An antibody on a charged helix and strand of peptidyl-tRNA hydrolase

Some protein surfaces offer a binder one obvious greasy pocket. This one offers a patchwork. Lysines and acids sit close together on a helix, a strand and the loops around them, with only small hydrophobic patches between. A binder here has to put positive charge by the acids and negative charge by the lysines, and still find something to pack against.

The target is peptidyl-tRNA hydrolase from an unclassified Candidatus Bathyarchaeota, an enzyme family that frees peptides from tRNA. The binder is an antibody Fv, with heavy-chain residues marked H: and light-chain residues marked L:. Unprefixed residues belong to the target, and numbers simply count along each chain as shown. Every structure and every binding outcome below is computed from models, not measured.

Target sequence: MCIVLRMDLGMSTGKLIAQAAHAAVGASDLGKKENHKAWRNWRDKGAKKVSLEAESLKELKELQSKAVDLDIVNIIIQDAGHTEVPTGTITALGLGPDKSDLLDKVTGSLPLI

Starting antibody, heavy then light chain: VH: EVQLQQSGAELVKPGASVKLSCTASGFTFTDEATHWVKQRPEQGLEWIGRIDPEYDEIKYDPKFQGKATITADTSSNSAYLQLSSLTSEDTAVYYCSREVGKVDMAYWGQGTLVTVSA VL: DIQMTQSPSSLSASLGGKVTITCKASQDVVGLFAWYQHKPGKGPRLLIHYDDELQPGIPSRFSGSGSGRDYSFSISNLEPEDIATYYCLQRYKPRTFGGGTKLEIK

The predicted pose of the binder on its target:
Amino acid sequence: MCIVLRMDLGMSTGKLIAQAAHAAVGASDLGKKENHKAWRNWRDKGAKKVSLEAESLKELKELQSKAVDLDIVNIIIQDAGHTEVPTGTITALGLGPDKSDLLDKVTGSLPLI
Amino acid sequence: EVQLQQSGAELVKPGASVKLSCTASGFTFTDEATHWVKQRPEQGLEWIGRIDPEYDEIKYDPKFQGKATITADTSSNSAYLQLSSLTSEDTAVYYCSREVGKVDMAYWGQGTLVTVSA
Amino acid sequence: DIQMTQSPSSLSASLGGKVTITCKASQDVVGLFAWYQHKPGKGPRLLIHYDDELQPGIPSRFSGSGSGRDYSFSISNLEPEDIATYYCLQRYKPRTFGGGTKLEIK
Repeated sequence: MCIVLRMDLGMSTGKLIAQAAHAAVGASDLGKKENHKAWRNWRDKGAKKVSLEAESLKELKELQSKAVDLDIVNIIIQDAGHTEVPTGTITALGLGPDKSDLLDKVTGSLPLI
Repeated sequence: EVQLQQSGAELVKPGASVKLSCTASGFTFTDEATHWVKQRPEQGLEWIGRIDPEYDEIKYDPKFQGKATITADTSSNSAYLQLSSLTSEDTAVYYCSREVGKVDMAYWGQGTLVTVSA
Repeated sequence: DIQMTQSPSSLSASLGGKVTITCKASQDVVGLFAWYQHKPGKGPRLLIHYDDELQPGIPSRFSGSGSGRDYSFSISNLEPEDIATYYCLQRYKPRTFGGGTKLEIK
């Protein structure tokens, strides 16, 4: 599972962690429903998660677009507006769970957090 | 200048097959994805499918599975759409479109009219 | 399949005016929404990609907005060259065009 966070929004550490948590829950729930075999394998191997940086909304949308074309489970996280950013702000992208080599085709060039 | 040149109009009989071509010029890369889109007379656009030479992937809308076959030849910067078992429902203009810089369906050909008539 | 409900199906407006076209998706398509212009005898033209990002060479009087399921497209300061049919597109799963909006200028 890869979690991509918008680093250009000026979110605090606590906000970044909350958005990453939303992405992890959302991607796991969607993966369980839509790609159950990969999800089960990921759960059995310790549910590894990797957090990555995106510097813009455009970059995050490009990553989501590539994930769709590769049949990778993907979920956009939008903020509810109770916090540091406006309502509906796209803050994170969850990818997978899936095979590491497939996920690397989407995120392999992104910096770790 | 980027251009997508499509093959000429086709008049074909029911039950036959047809192969349409789309050739790109002025593009920096020859391995970017190509899409095919159908427009029946007086109707909207329908996505047929996509071929991505970079990842060796071909994807179809389920409605066109078994009807359409998409291929590509990166050496000639060309893509092809074959339509089989033609019926009157296949009478349409068929467009090719190319992705550029991960922008989906960024450039389009002029369209090829296929008319299926007894 | 994701269904797209585009409204209105046809529209008539005056030169220099403003028009708004809407599309509603049957499920969320955030980040993966586009708008196309189609003139007879030509291939469609990409106007807006990634929901609201204007393509290079497209005039700033074209704009897109929306999120989730509800998307809007506007043309301000209408010109004669804007006579066309306009389509929305979602590309989240797999790719679905709206039914189109035929724009006429009176």

In the starting model, H:Arg50 and two light-chain arginines, L:Arg91 and L:Arg95, form salt bridges with Asp69. H:Lys59 pairs with Asp71, while L:Asp51 and L:Glu53 pair with Lys61 and Lys58. H:Tyr55 lies over Lys66, Leu70 and Lys105. Each variant below is compared with the current lead, which at first is this antibody.

Predicted binding strength for the H:Tyr55Phe/L:Leu32Gly variant seems far lower than for the current lead. H:Tyr55, in the second heavy-chain loop, hydrogen-bonds to Lys66 and packs on Lys66, Leu70 and Lys105. L:Leu32, in the first light-chain loop, packs on Gln64 and Ser65. Phenylalanine lacks the tyrosine hydroxyl and glycine has no side chain to pack, which may contribute. The model gives no reliable placement for the variant, though, so its new contacts cannot be read, nor the two substitutions separated.

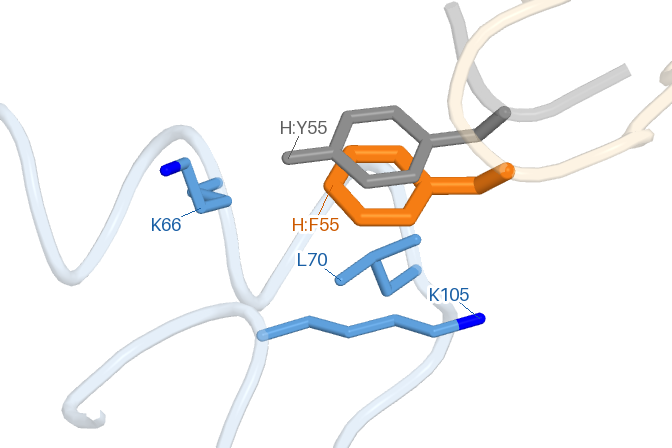
H:Tyr55Phe beside Lys66, Leu70 and Lys105, with the old side chain in gray, the new one in orange and the target's residues in blue. Throughout, dashed lines are the polar contacts of just the one model drawn; the text counts only contacts that most of the models share.

For H:Tyr55Met/L:Arg91Gly, modelled binding is heavily weakened relative to the current lead. The heavy-chain substitution again removes the tyrosine over Lys66. The light-chain one strips the side chain from L:Arg91, in the third light-chain loop, which hydrogen-bonds to Ser65, packs on it and pairs with Asp69. Losing that positive charge near an acid is a plausible cost, but the variant's placement is too uncertain to show what replaces these contacts.

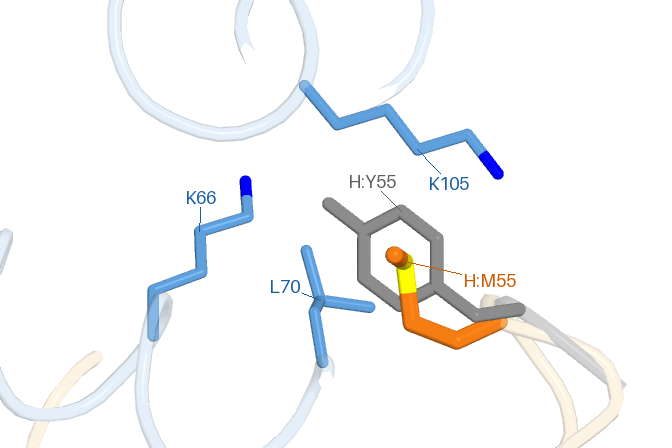
H:Tyr55Met laid onto the earlier design's pose, beside Lys66, Leu70 and Lys105.

It is H:Glu57Phe whose consequences for binding are reported here: binding is predicted to improve. H:Glu57, in the second heavy-chain loop, makes only glancing contact with Asp69 and Leu70. Phenylalanine at the same position packs on Leu70 and Asp71. An aromatic ring probably suits Leu70 better than an acid does, especially with target acids so near. The substitution stands alone, so the predicted gain belongs to it. H:Phe57 is carried forward, and this variant becomes the current lead.

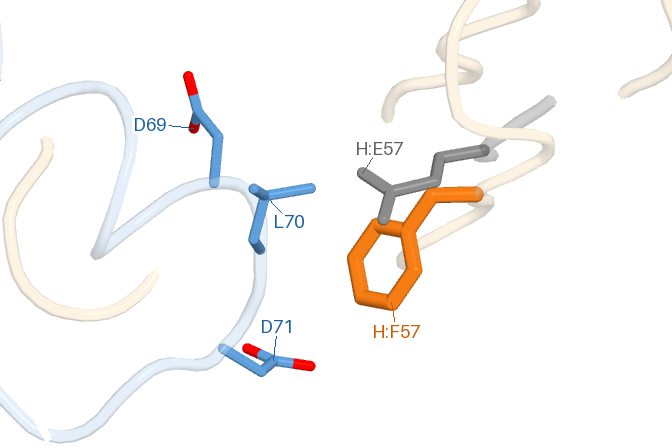
H:Glu57Phe beside Asp69, Leu70 and Asp71.

Computed affinity of the binder for the target following H:Arg50Thr/L:Tyr92Asn, with the current lead as reference, decreases. H:Arg50, in the second heavy-chain loop, packs on Asp69 and forms a salt bridge with it; the threonine has no steady target contact. L:Tyr92, in the third light-chain loop, packs on Val68 and hydrogen-bonds to the backbone of Asn74, whereas the asparagine only grazes Gln64 and Val68. Nearby, H:Asp52 picks up a salt bridge with Lys66, and H:Lys59 moves onto Asp69. These gains seem not to compensate, perhaps because neutral threonine cannot replace arginine's charge.

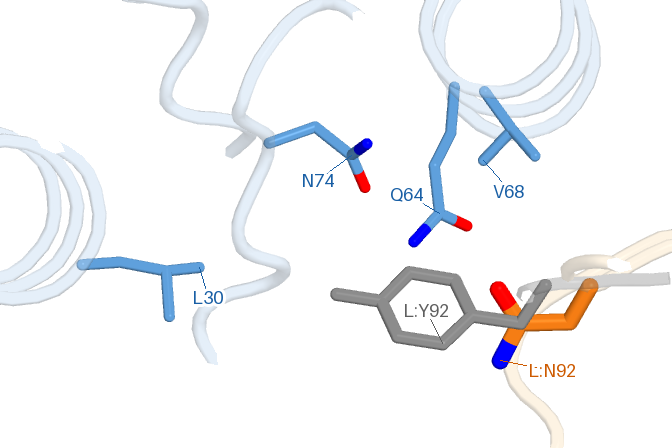
L:Tyr92Asn beside Leu30, Gln64, Val68 and Asn74.

Variant H:Arg50Ile/L:Asp51Gln, scored against the target: a large predicted loss in affinity. Both substitutions remove a charge from a salt bridge, H:Arg50 with Asp69 and L:Asp51, in the second light-chain loop, with Lys61. Losing either pairing could hurt, but the model does not place this variant reliably, and the pair cannot be split.

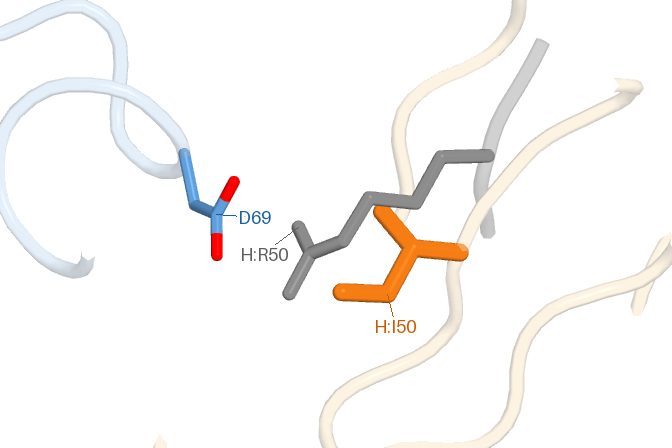
H:Arg50Ile beside Asp69.

Expected binding strength for the L:Glu53Asp/L:Arg91Asn variant seems far lower than for the current lead. L:Glu53, in the second light-chain loop, holds Lys58 in a salt bridge; aspartate keeps the charge but is shorter, and it only brushes that lysine. L:Arg91 hydrogen-bonds to Ser65 in the current lead, and the asparagine loses this, touching Val68 lightly instead. Shorter side chains at both positions may simply fall short of their partners.

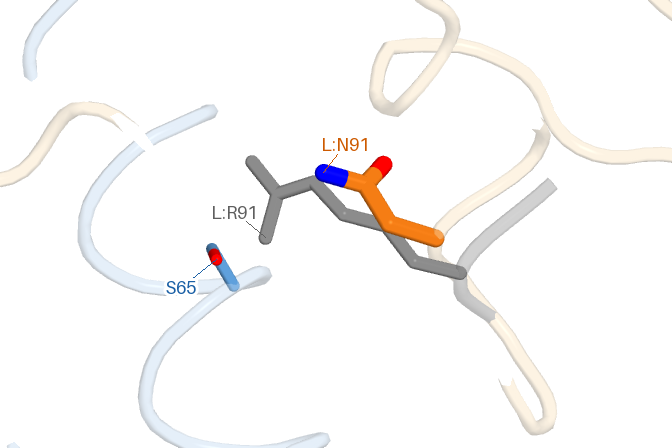
L:Arg91Asn beside Ser65.

For L:Arg91Val, with no companion substitution, modelled binding is weakened relative to the current lead. The hydrogen bond to Ser65 disappears, and valine merely skims Val68. L:Val30, in the first light-chain loop, gains packing on Gln78, but this does not rescue the prediction. The likely reason is that valine's side chain cannot hydrogen-bond.

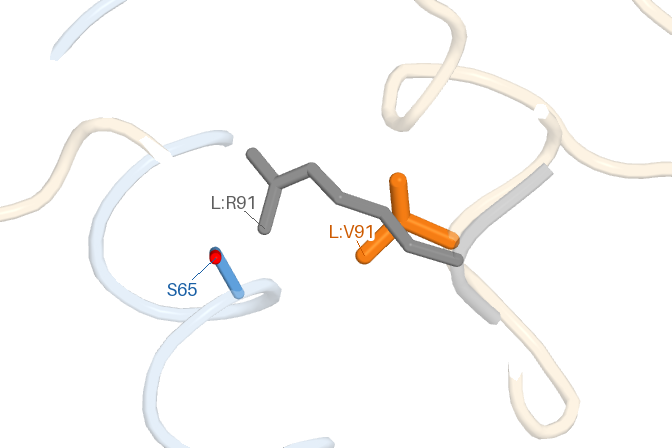
L:Arg91Val beside Ser65.

It is L:Asp51Leu/L:Tyr92His whose consequences for binding are reported here: binding is predicted to worsen markedly. L:Asp51 loses its acid, and with it any means of pairing with Lys61. At L:Tyr92, which packs on Val68 and hydrogen-bonds to the backbone of Asn74, histidine brings a smaller ring. A neutral leucine facing a lysine is a reasonable suspect, but with no dependable placement for either residue, the blame stays shared.

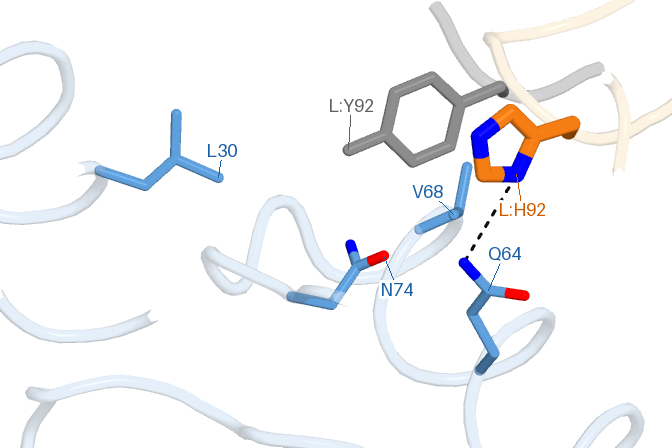
L:Tyr92His beside Leu30, Gln64, Val68 and Asn74.

Computed affinity of the binder for the target following L:Leu32Ser, with the current lead as reference, is about maintained. Leucine's packing on Gln64 and Ser65 shrinks to a light touch on Gln64. Around it, L:Val30 now packs on Ile76, H:Lys102 packs on Lys66, and the salt bridge to Lys61 passes from L:Asp51 to its neighbor L:Asp52. The new contacts may offset the lost packing. With no predicted gain, leucine stays.

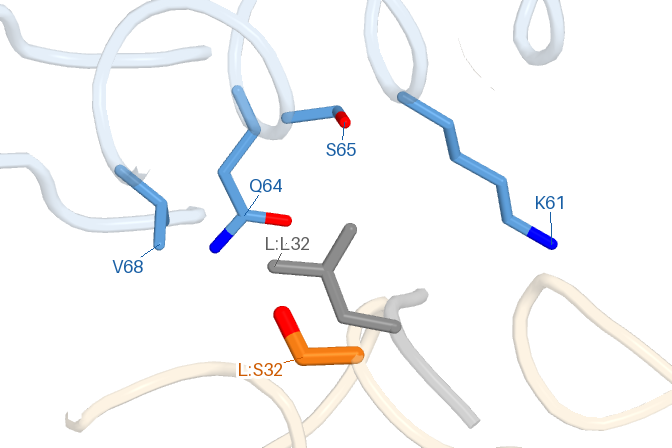
L:Leu32Ser beside Lys61, Gln64, Ser65 and Val68.

Variant H:Glu99Tyr/L:Arg91His, scored against the target: a large predicted loss in affinity. H:Glu99, in the third heavy-chain loop, sits near Asp69, acid beside acid, so removing its charge might look helpful. L:Arg91 gives up the side chain that hydrogen-bonds to Ser65. The variant has no trustworthy placement, so the contacts do not explain the result or show which substitution matters more.

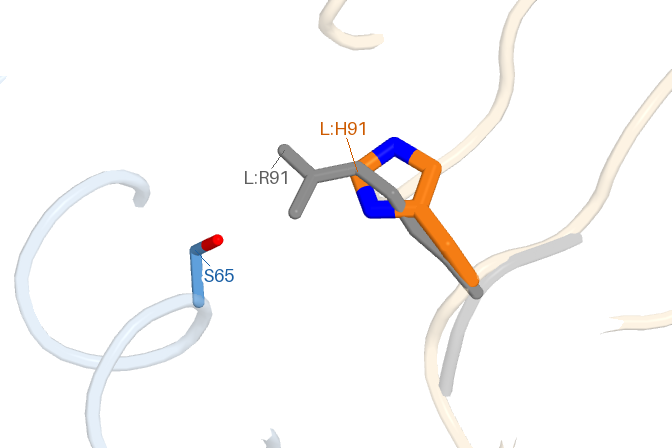
L:Arg91His laid onto the earlier design's pose, beside Ser65.

Predicted binding strength for the H:Arg50Ser/H:Lys102Pro variant seems far lower than for the current lead. Serine is too small and uncharged to reproduce the salt bridge from H:Arg50 to Asp69, a likely part of the problem. H:Lys102, in the third heavy-chain loop, has no steady target contact to lose, though proline could still alter the loop's shape. The placement is again unreliable, so the two effects remain tangled.

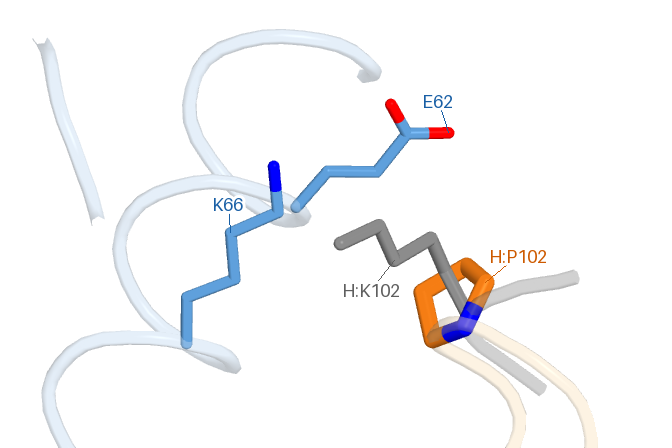
H:Lys102Pro beside Glu62 and Lys66.

For H:Phe57Leu/L:Asp51Gln, modelled binding is heavily weakened relative to the current lead. Leucine still packs on Leu70 but no longer on Asp71. Glutamine still reaches Lys61, but through a hydrogen bond in place of a salt bridge. L:Val30 gains packing on Ile76, while the hydrogen bonds from L:Tyr50's backbone to Lys61 and from L:Tyr92 to Asn74's backbone are lost. Giving up the negative charge opposite Lys61 may matter, but the heavy-chain substitution could contribute as well.

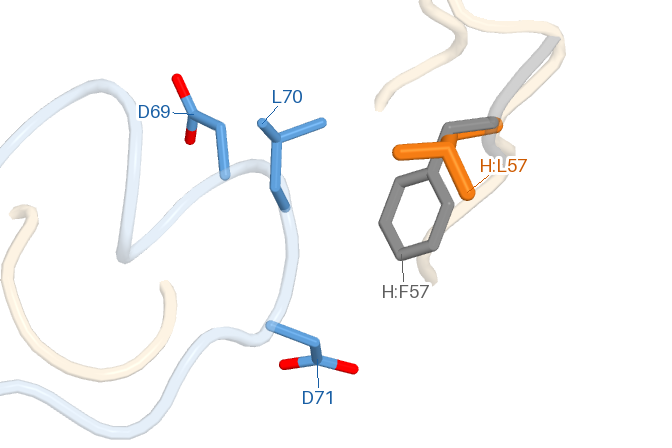
H:Phe57Leu beside Asp69, Leu70 and Asp71.

It is L:Tyr50Glu/L:Arg91Ile whose consequences for binding are reported here: binding is predicted to worsen markedly. L:Tyr50, in the second light-chain loop, packs on Lys61 and Glu62 and hydrogen-bonds to Lys61 through its backbone. In this variant the antibody settles in a different pose, where L:Glu50 forms salt bridges with Lys32 and Arg40 and L:Ile91 just touches Arg40. An added acid may be drawn to those basic residues, away from the original site. Neither substitution can be judged alone.

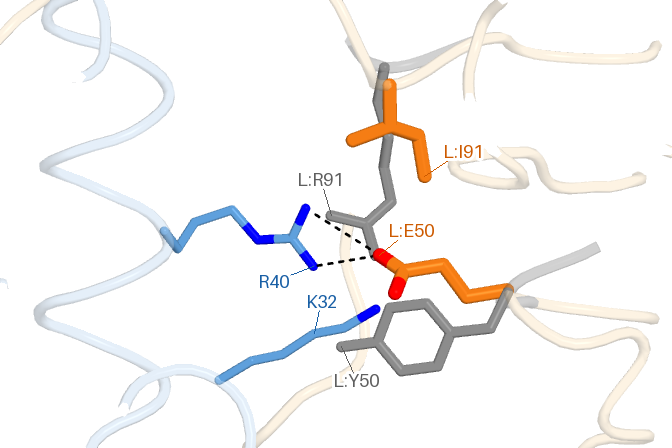
L:Tyr50Glu and L:Arg91Ile beside Lys32 and Arg40, with the old binder laid onto the new pose.

Computed affinity of the binder for the target following L:Leu32Phe, with the current lead as reference, decreases sharply. Locally, phenylalanine looks like an upgrade: it packs on Gln64, Ser65 and also Val68. Its neighbors pay for it. H:Tyr55 no longer packs on Lys66, and L:Tyr50 loses both its packing on Lys61 and its backbone hydrogen bond there. The ring is probably too bulky for this spot, where the smaller serine is tolerated.

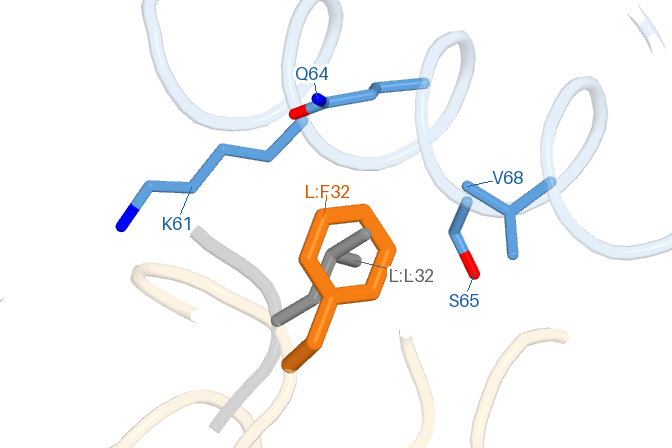
L:Leu32Phe beside Lys61, Gln64, Ser65 and Val68.

Variant H:Tyr55Ser/L:Tyr92Trp, scored against the target: about no change in predicted affinity. H:Ser55 has no steady target contact, so everything the tyrosine did with Lys66, Leu70 and Lys105 is gone. L:Trp92 hydrogen-bonds to Asn74, and L:Val30 now packs on Ile76 and Gln78. Those light-chain contacts may make up for the heavy-chain loss, but the pair cannot show how much each side contributes. The current lead stands.

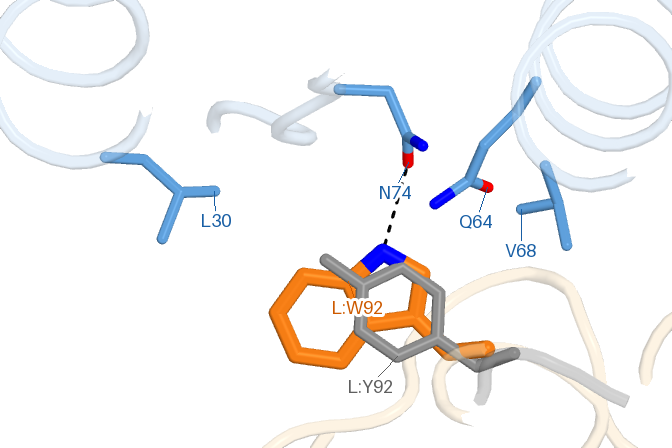
L:Tyr92Trp beside Leu30, Gln64, Val68 and Asn74.

Expected binding strength for the L:Gly31Lys/L:Tyr92Ile variant seems lower than for the current lead. L:Gly31, in the first light-chain loop, lies lightly against Lys61 and Gln64; the new lysine packs on Lys61. L:Ile92 loses the hydrogen bond to Asn74's backbone and only grazes Gln64 and Val68. Setting one lysine against another brings like charges together, which may explain part of the loss.

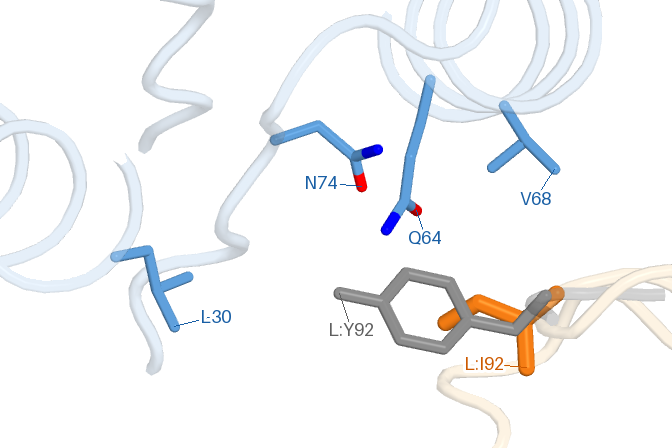
L:Tyr92Ile beside Leu30, Gln64, Val68 and Asn74.

For H:Glu99Lys/L:Val30Ser, modelled binding is weakened relative to the current lead. Lysine reverses the charge near Asp69 but makes only slight contact with it, while H:Arg50 gains a hydrogen bond to Asp69's backbone. L:Val30, which packs on Ile90 in the starting model, becomes a serine that just touches Gln64, Ile76, Gln78 and Ile90, and L:Tyr92 stops packing on Val68. Polar serine is probably a poorer match for the isoleucines, though the charge reversal is not cleared of blame.

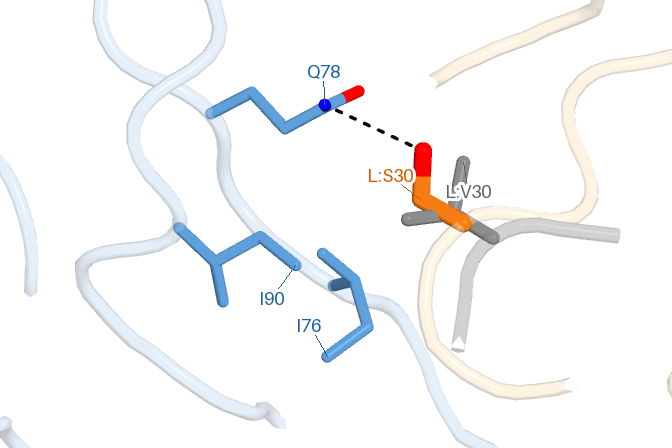
L:Val30Ser beside Ile76, Gln78 and Ile90.

It is L:Tyr92Arg/L:Arg95Lys whose consequences for binding are reported here: binding is predicted to improve greatly. L:Arg92 gives up the tyrosine's packing on Val68 but hydrogen-bonds to Asn74. L:Lys95, also in the third light-chain loop, keeps the salt bridge with Asp69 that the arginine made. Nearby, L:Lys93 leaves its internal salt bridge with L:Glu34 and packs on Asp71, L:Val30 packs on Ile76, and L:Ser67 hydrogen-bonds to Gln78. More positive charge facing the target's acids may help, but neither substitution can claim the gain alone. Both are carried forward, and this variant becomes the current lead.

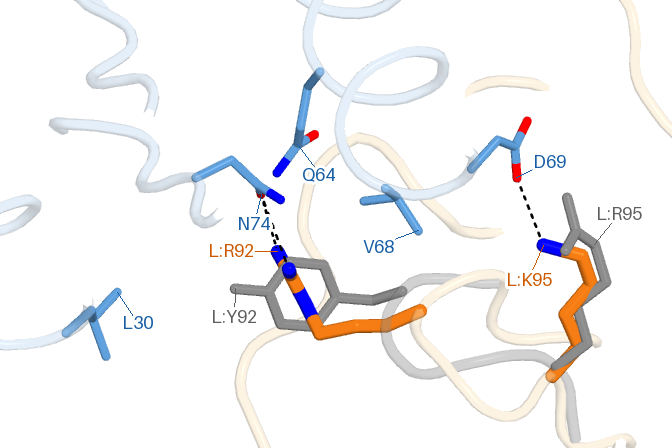
L:Tyr92Arg and L:Arg95Lys beside Leu30, Gln64, Val68, Asp69 and Asn74.

The overall best design is therefore the starting antibody with H:Glu57Phe, L:Tyr92Arg and L:Arg95Lys, predicted to bind far more strongly than the start. Its interface is modelled with confidence.

Final antibody, heavy then light chain: VH: EVQLQQSGAELVKPGASVKLSCTASGFTFTDEATHWVKQRPEQGLEWIGRIDPEYDFIKYDPKFQGKATITADTSSNSAYLQLSSLTSEDTAVYYCSREVGKVDMAYWGQGTLVTVSA VL: DIQMTQSPSSLSASLGGKVTITCKASQDVVGLFAWYQHKPGKGPRLLIHYDDELQPGIPSRFSGSGSGRDYSFSISNLEPEDIATYYCLQRRKPKTFGGGTKLEIK

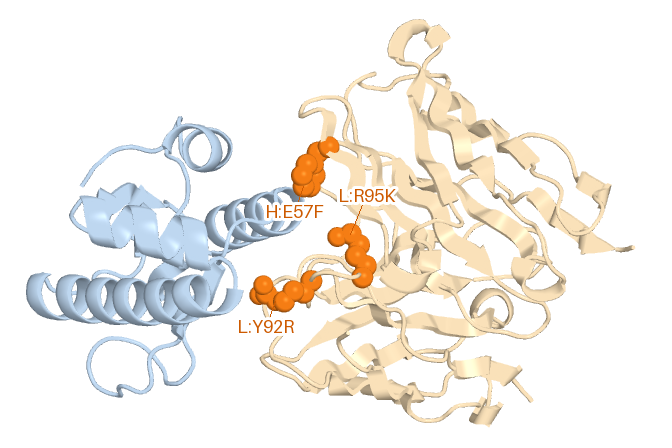
The whole final complex, with the target in pale blue, the binder in pale orange and the side chains that differ from the start as orange spheres.

What does this target want from a binder? Above all, the predictions favor positive charge around Asp69 and Asp71. In the final model H:Arg50 and L:Lys95 hold Asp69, while H:Lys59 and L:Lys93 hold Asp71. Every neutral replacement of H:Arg50 comes out worse, though always alongside another substitution.

The lysines on the helix want the opposite: L:Asp51 for Lys61 and a side chain as long as glutamate at L:53 for Lys58. The support is suggestive, since those positions were only changed in pairs.

Position H:57 favors a large aromatic that packs by Leu70, and phenylalanine's gain over glutamate there is isolated. L:Arg91 is best kept for its hydrogen bond to Ser65: valine alone weakens predicted binding, and every other replacement fares badly in company. At L:92, arginine and tryptophan, which hydrogen-bond to Asn74, do better than asparagine and isoleucine, which do not, but partner substitutions cloud that comparison.

At L:32, leucine or serine is acceptable and phenylalanine is too much. H:Tyr55 is less clear: phenylalanine and methionine appear in poor variants, yet serine appears in one that holds level. Changing H:Glu99 brings no predicted benefit, despite its awkward place near Asp69.

The things to avoid are neutral side chains where a salt bridge is needed, extra bulk at L:32, and a lysine facing Lys61. A new contact is not enough if the neighbors lose theirs.